# Side-chain choices in a minibinder for a DUF7674 protein

The target was a DUF7674 domain-containing protein from Chloroflexota: MSTWKRIAVQLFPEYSSGLDAFQKPHMNIYQVFFRFEEDIDKYIEANNQEILAKIFKFTEWCFEQRKSNRDIWNAAATAFLEHLADKDERAEIIPLWVKPDVFLDMKDEFKKRRERKGVGKFQILLKKYNQANSTNFQE

The starting design was a minibinder of 74 residues: MKYEGLSPELRELAERLARYGFYVPEDILEEAKGLSDEELEELYERVMTAPIEDYAEFRRKMREVIRELKRRRQ

Backbone model:
Amino acid sequence: MSTWKRIAVQLFPEYSSGLDAFQKPHMNIYQVFFRFEEDIDKYIEANNQEILAKIFKFTEWCFEQRKSNRDIWNAAATAFLEHLADKDERAEIIPLWVKPDVFLDMKDEFKKRRERKGVGKFQILLKKYNQANSTNFQE
Amino acid sequence: MKYEGLSPELRELAERLARYGFYVPEDILEEAKGLSDEELEELYERVMTAPIEDYAEFRRKMREVIRELKRRRQ
Repeated sequence: MSTWKRIAVQLFPEYSSGLDAFQKPHMNIYQVFFRFEEDIDKYIEANNQEILAKIFKFTEWCFEQRKSNRDIWNAAATAFLEHLADKDERAEIIPLWVKPDVFLDMKDEFKKRRERKGVGKFQILLKKYNQANSTNFQE
Repeated sequence: MKYEGLSPELRELAERLARYGFYVPEDILEEAKGLSDEELEELYERVMTAPIEDYAEFRRKMREVIRELKRRRQ
């Protein structure tokens, strides 16, 4: 079993049952992040801090592997992180859960997606992000 | 949610890429239409081995390689 899969199975007993349980042989890293993307709105609505913290801890670990395992970095970016910018409700959690090195890496894609949703929406996100994280990121 | 609204052709392409453990954003997936399995394998290898510093550069590299592969066919 790969390192990322051992970590995912250990962190997420919530995903340990059913046809797409994380331990199943057919489950790859993209499918793990697809399930997070599918479920994130209900976790936000429920204000489920515990599972949100675990999701973003795992996501950050995957994103740190860009040089050693680009596949899991790509899965975190394309299947999950970029879609946080697709909805206002999702974008509100970015300042709370996305660490500064991840935000900086994703910044141009977040900008593109927020601007598609409305004039000035990226500036609102950036201001909130800098305030919450004590950063000084620019457009 | 991510594949909702994709044509059957694009969904099939996404499934072919997933066999390589390679997933591309939907807008780039459209540009990759018509690439052969050999061309998709080359896309994967070139994108996964290129010097990439951030996500924007990764996306640009995907488009660059796709466009080059399509030019070879013509």

The site lay across several target helices. It included aromatic residues (Tyr30, Phe34, Trp73), small ones (Thr78, Ala79), acids (Asp71, Glu82, Asp105, Glu109) and bases (Arg66, Arg70, Lys112, Arg113).

Every structure and effect described here came from computational prediction, and none was measured. Each candidate was compared with the parent sequence, meaning the best design up to that point, and its mutations were carried forward only where stated.

## The loop before helix 4

The first candidate, with aspartate in place of the binder's Ala50, was predicted to be a poorer binder. Neither it nor the starting design could be placed reliably on the target, so no contact explained the difference.

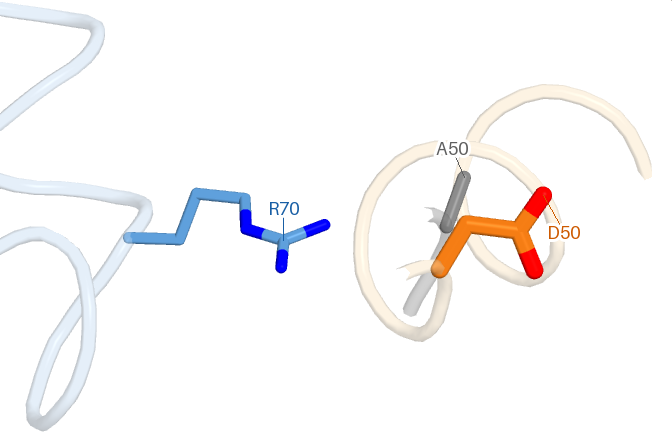
Aspartate in place of Ala50, with the old side chain in gray, the new one in orange and target Arg70 in blue. Dashes in these pictures mark polar contacts in a single prediction; only those that persist from model to model count as bonds in the text.

When asparagine was introduced in place of Asp54, predicted binding improved greatly. The binder now took up a well-defined position, with this loop residue resting against target Asp105. Asparagine resembles aspartate in shape but is uncharged, so the mutation probably relieved repulsion between two carboxylates. This candidate became the parent sequence.

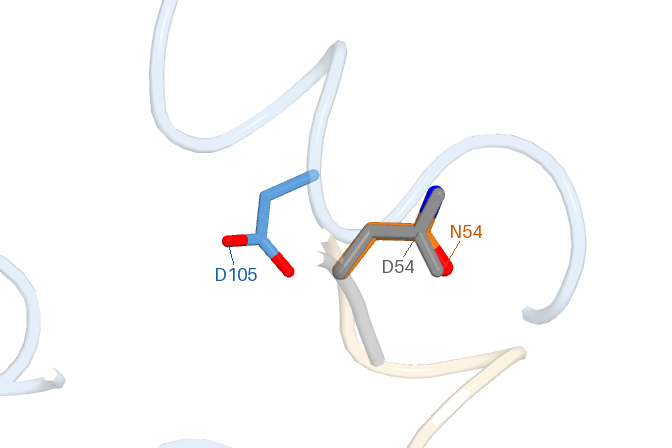
Asparagine in place of Asp54, shown with target Asp105.

## The loop after helix 1, and helix 3

Leucine in place of Tyr23 was computed to enhance affinity. The tyrosine had touched target Tyr30 and made a backbone hydrogen bond to target Asn74. Leucine kept both and also reached target Phe34, Thr78 and Ala79, suggesting that a branched aliphatic group fitted this patch better than a flat ring. Elsewhere, binder Met48 and Ile52 settled against target Asp71 and Arg66, respectively, and binder Tyr55 gained a hydrogen bond to target Thr78. Leu23 was carried forward.

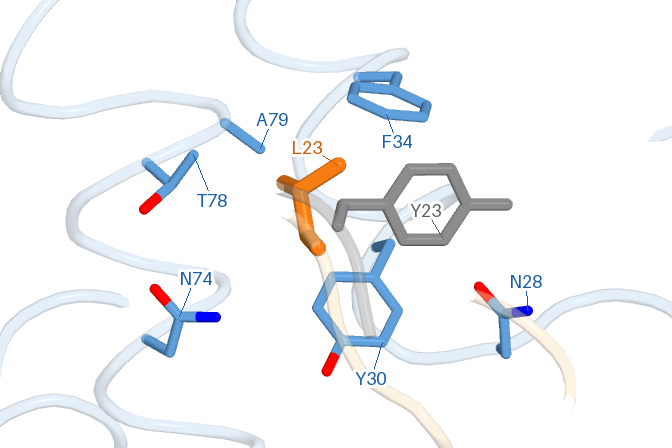
Leucine in place of Tyr23, shown with target Tyr30, Phe34, Asn74, Thr78 and Ala79.

Carrying glutamate in place of both Gly21 and Asp37, the binder was expected to attach far less firmly. No dependable arrangement of the complex remained. In the parent sequence, Gly21 had made a backbone hydrogen bond to target Tyr30, while Asp37 in helix 3 had no lasting contact. Glycine permits loop conformations that other residues resist, which may have mattered, but the two mutations were not separated.

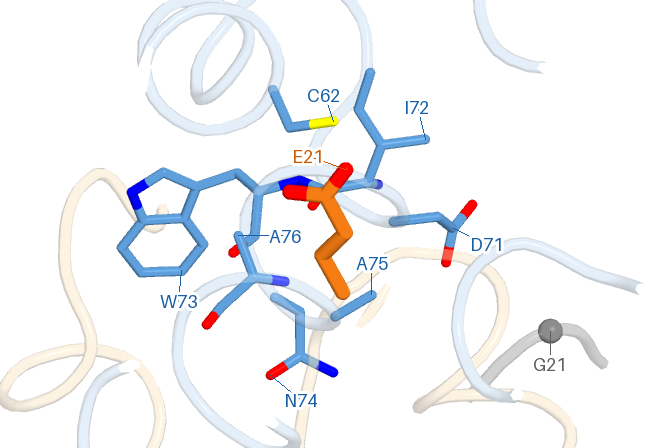
Glutamate in place of Gly21, overlaid on the parent's pose, with target residues including Asp71, Trp73 and Asn74.

The predicted effect of phenylalanine in place of Tyr44 was strongly detrimental. From helix 3, the tyrosine had hydrogen-bonded to target Asp71, and after the mutation the binder's placement became uncertain. Phenylalanine lacks only the hydroxyl, which pointed to the value of a polar group here.

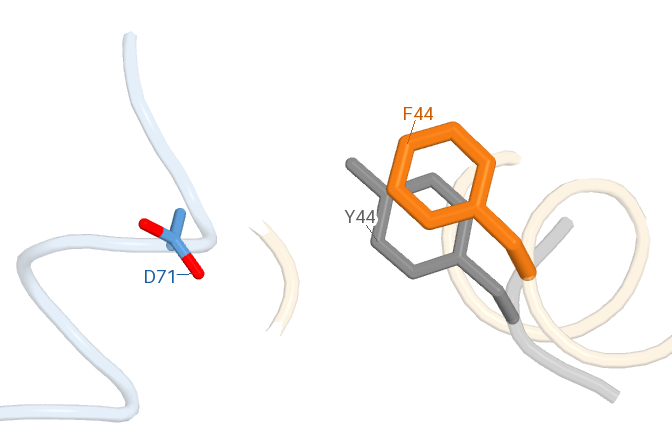
Phenylalanine in place of Tyr44, shown with target Asp71.

A candidate with arginine in place of Leu23 and proline in place of Glu53 was modelled as a much poorer binder. It had no clear position on the target. Leu23 had occupied the patch around target Tyr30 and Phe34, whereas Glu53 had only grazed target Arg66 and Asp105. A charge in a largely nonpolar patch, a loop constrained by proline, or both could have been responsible.

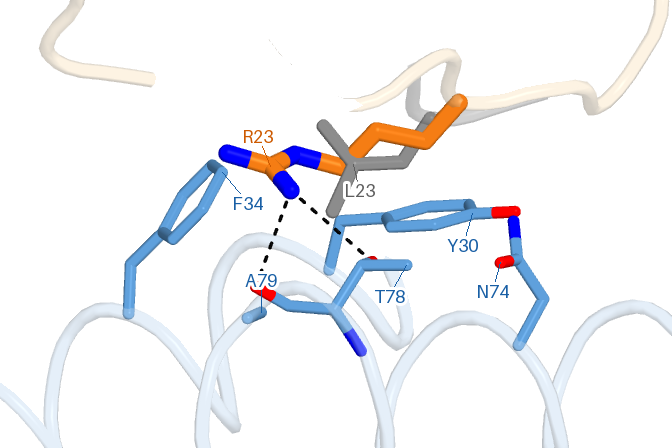
Arginine in place of Leu23, shown with target Tyr30, Phe34, Asn74, Thr78 and Ala79.

## Helix 4 and the target's glutamates

When glutamine was introduced in place of Arg59, predicted binding weakened sharply. This helix 4 arginine had formed salt bridges with target Glu82 and Glu109, and without it the complex was poorly defined. Those attractions apparently outweighed its closeness to the positive charges of target Lys112 and Arg113.

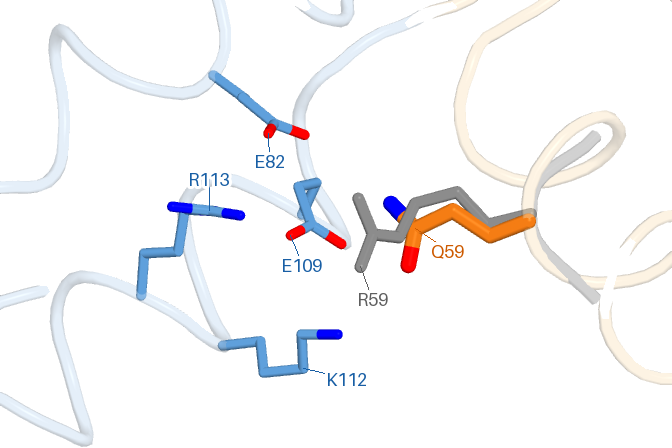
Glutamine in place of Arg59, overlaid on the parent's pose, with target Glu82, Glu109, Lys112 and Arg113.

Phenylalanine in place of Ile52, together with glutamate in place of Arg59, was computed to reduce affinity greatly. Again the binder could not be located with confidence. Ile52 had lain against target Arg66, Arg70 and Trp73, with a backbone hydrogen bond to Arg66. Reversing the charge beside two target glutamates was a likely cause, although the bulkier loop residue may have contributed.

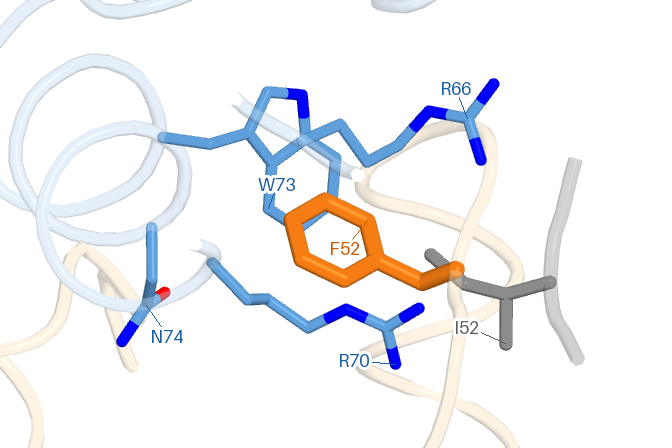
Phenylalanine in place of Ile52, overlaid on the parent's pose, with target Arg66, Arg70, Trp73 and Asn74.

## Around the target's aromatic residues

With leucine in place of Ala18 and lysine in place of Tyr44, the binder was expected to attach much more firmly. Ala18 in helix 1 had made no persistent contact, but the longer leucine reached target Tyr30 and Phe34. Lys44 merely brushed target Asp71, giving up the tyrosine's hydrogen bond, and binder Asp27 gained a salt bridge with target Lys112. Added nonpolar burial was a plausible explanation, though neither mutation was tested alone. Both entered the parent sequence.

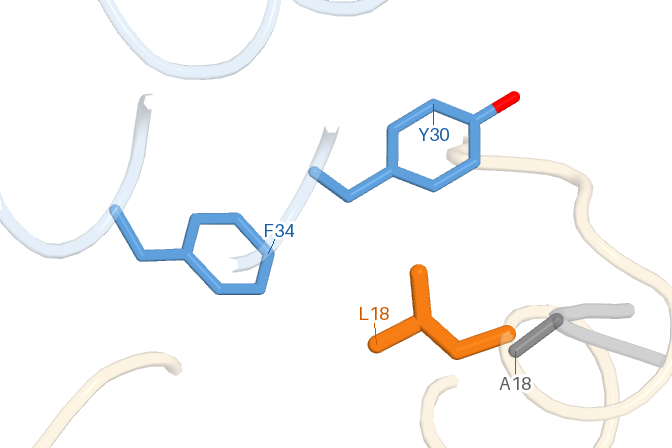
Leucine in place of Ala18, shown with target Tyr30 and Phe34.

The modelled effect of tyrosine in place of Leu23 and phenylalanine in place of Tyr55 was highly unfavorable. Position 23 lost touch with target Thr78 and Ala79. In helix 4, Phe55 still met target Trp73, Ala77 and Thr78, but lacked the tyrosine's hydrogen bonds to Thr78 and Glu82 and its packing against Glu82, Met106 and Glu109. Among other shifts, binder Gly21 and Asn54 lost contacts. Tyrosine had already fared less well at position 23, so the missing hydroxyl at 55 could not be assigned the whole loss.

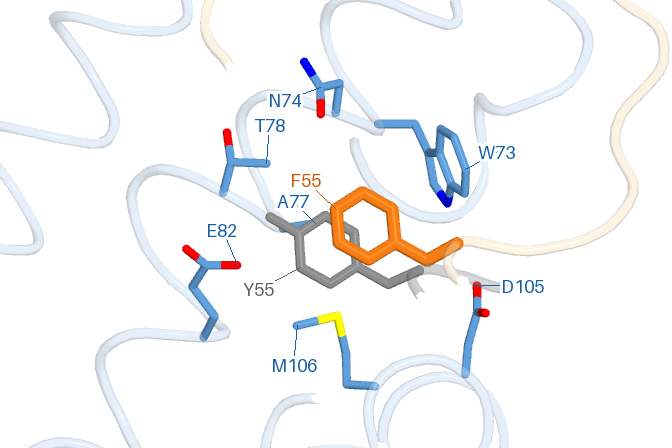
Phenylalanine in place of Tyr55, shown with target residues including Trp73, Thr78, Glu82 and Asp105.

## Around the target's charged residues

Histidine in place of Ala50 was predicted to be a roughly neutral change, and it was not retained. Both residues hydrogen-bonded to target Arg70 through the loop backbone, which probably explained the tolerance. Binder Phe58 lost its contact with Arg70 at no evident cost.

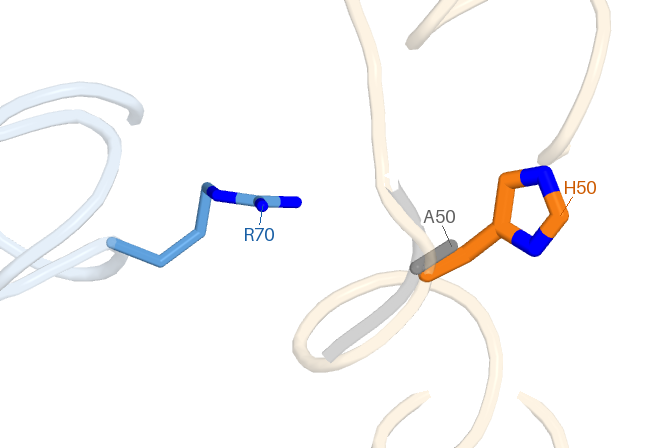
Histidine in place of Ala50, shown with target Arg70.

When phenylalanine was introduced in place of Ile52 and lysine in place of Arg59, computed binding became much weaker. Yet Phe52 kept the isoleucine's contacts and added packing against target Arg66, while Lys59 preserved both salt bridges. Elsewhere, binder Phe58 lost contact with target Arg70 and Asn74, and binder Asp27 came near the like charge of target Glu109. The cost may have been indirect, and could not be traced to either mutation alone.

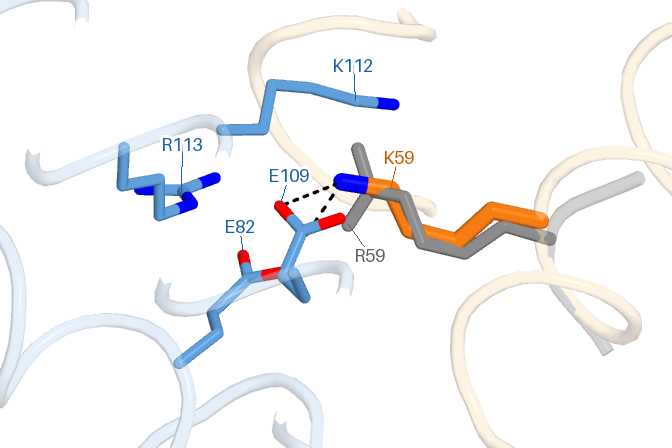
Lysine in place of Arg59, shown with target Glu82, Glu109, Lys112 and Arg113.

## The amino terminus, the loops and helix 3

Phenylalanine in place of Met1, with alanine in place of Leu23, was predicted to reduce affinity. Met1 had lightly touched target Glu38, and Phe1 found no stable partner. Ala23 retained its contacts with target Tyr30 and Asn74 but no longer reached Phe34, Thr78 or Ala79. Binder Gly21 also lost its hydrogen bond, although binder Tyr3 moved against target Phe34. An underfilled patch was a reasonable inference, with the terminal mutation's share unknown.

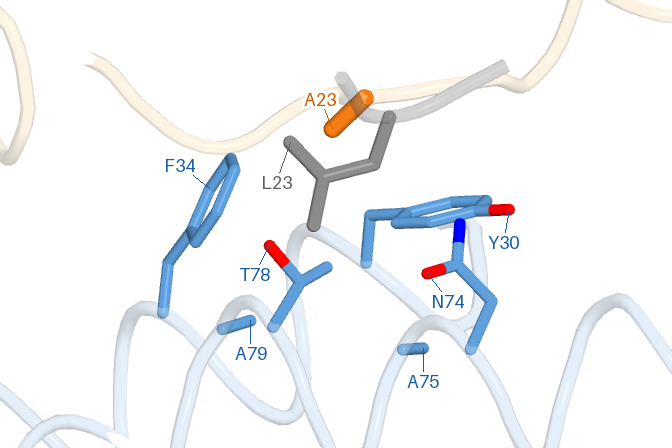
Alanine in place of Leu23, shown with target residues including Tyr30, Phe34, Thr78 and Ala79.

Carrying tryptophan in place of Glu53, the binder was expected to hold less firmly. Both loop residues only skimmed target Arg66 and Asp105, so the contacts did not account for the decline.

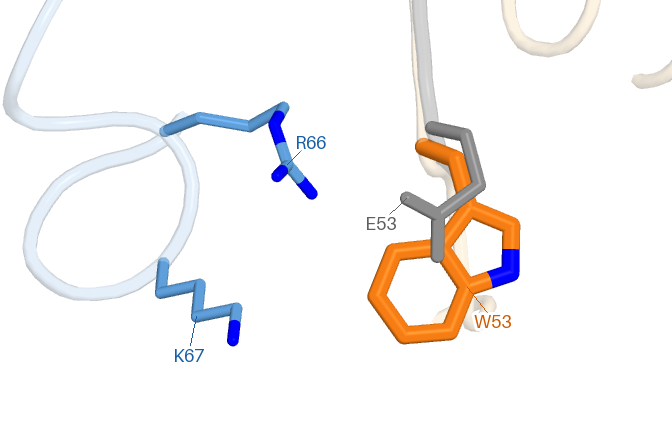
Tryptophan in place of Glu53, shown with target Arg66 and Lys67.

The computed effect of leucine in place of Lys44 was detrimental. The faint contact between this helix 3 position and target Asp71 disappeared. Together with the earlier phenylalanine result, this suggested that a polar or positive group suited the neighborhood of that acid better than a hydrocarbon.

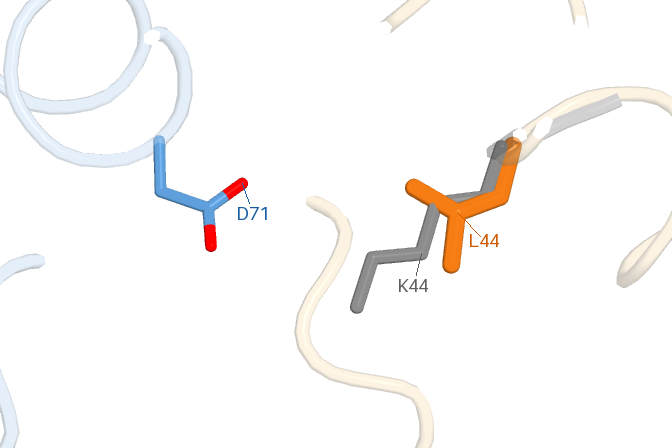
Leucine in place of Lys44, shown with target Asp71.

Tyrosine in place of Val47 gave what was predicted to be a far poorer binder. The helix 3 residue kept its backbone hydrogen bond to target Arg70, added one to that residue's backbone, and leaned on target Arg70 and Asn74. Binder Glu26 and Glu53 gained salt bridges, although Glu26 also approached target Glu82. Meanwhile, binder Leu23, Pro25 and Met48 lost packing against target Ala79, Thr78 and Arg70, respectively. The large ring seemed to win local contacts at the expense of the wider fit.

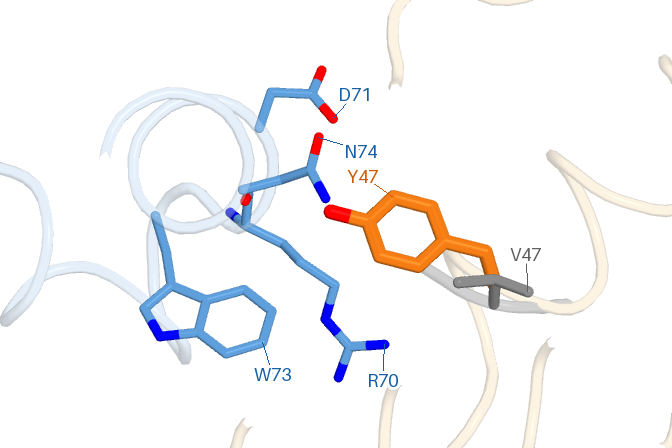
Tyrosine in place of Val47, shown with target Arg70, Asp71, Trp73 and Asn74.

When glutamate was introduced in place of Ala50, predicted binding was essentially unchanged, and alanine stayed. The backbone hydrogen bond to target Arg70 persisted without any new salt bridge, while binder Lys2 lost its hydrogen bond to target His83. Aspartate had fared worse here, but in a different sequence without a reliable pose.

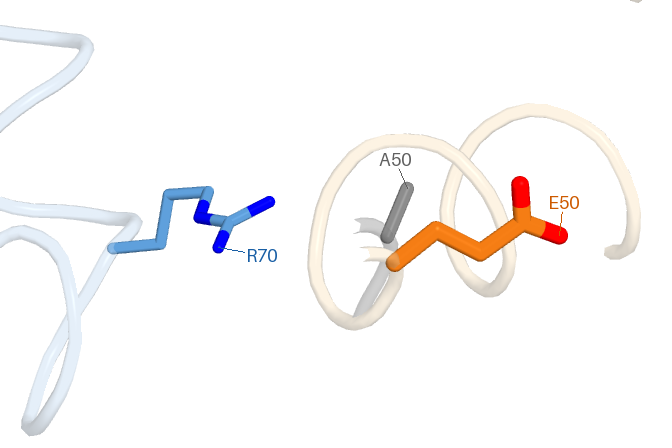
Glutamate in place of Ala50, shown with target Arg70.

Glycine in place of Lys2 was modelled as lowering affinity. Near the amino terminus, the lysine had lain against target Phe34 and hydrogen-bonded to target His83, and glycine did neither. Binder Met1 and Tyr3 took up contact with Phe34, apparently without compensating. Since the previous candidate had tolerated losing the hydrogen bond, lysine's packing may have mattered more.

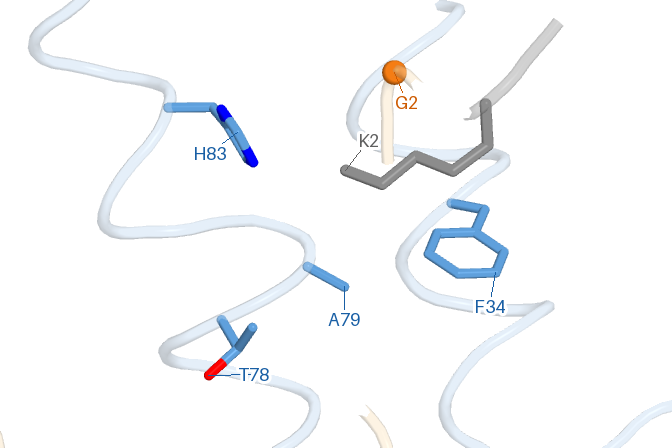
Glycine in place of Lys2, shown with target Phe34, Thr78, Ala79 and His83.

## The interface as a whole

The best design combined Leu18, Leu23, Lys44 and Asn54. It had a confidently modelled interface and was predicted to bind far better than the starting design.

Its sequence was: MKYEGLSPELRELAERLLRYGFLVPEDILEEAKGLSDEELEELKERVMTAPIENYAEFRRKMREVIRELKRRRQ

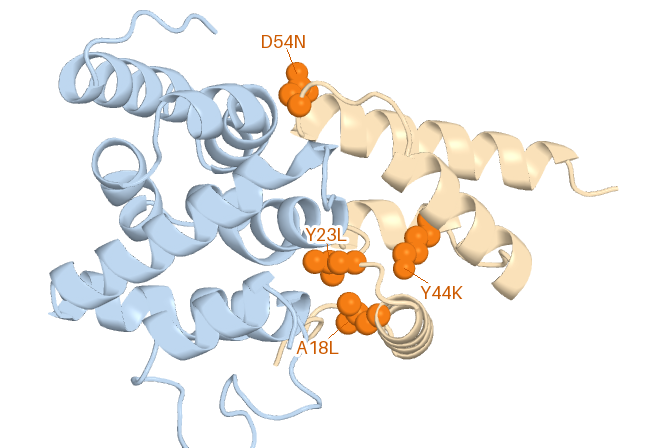
The final complex, with the target in pale blue, the binder in pale orange and side chains that differ from the start as orange spheres.

The predictions favored leucines at binder positions 18 and 23 to cover target Tyr30 and Phe34, with Lys2 alongside, although Leu18 was assessed only together with Lys44. In helix 4 they favored Arg59 facing target Glu82 and Glu109, while Tyr55 supplied both ring packing and hydrogen bonds. A neutral amide was preferred at position 54, beside target Asp105, and a polar side chain at 44, near target Asp71. Binder Val47, Met48, Ile52 and Phe58 completed the interface around target Arg70, where position 50 acted through its backbone and accepted histidine or glutamate.

The predictions argued against an acid at 54, loss of the positive charge at 59, a purely nonpolar residue at 44, glycine at 2, and large rings at 47 or 53. Candidates that replaced Gly21, Ile52 or Tyr55 also fared poorly, though always with a second mutation present. Overall, the modelled target favored side chains that filled its nonpolar patch and matched its charges without displacing neighboring contacts.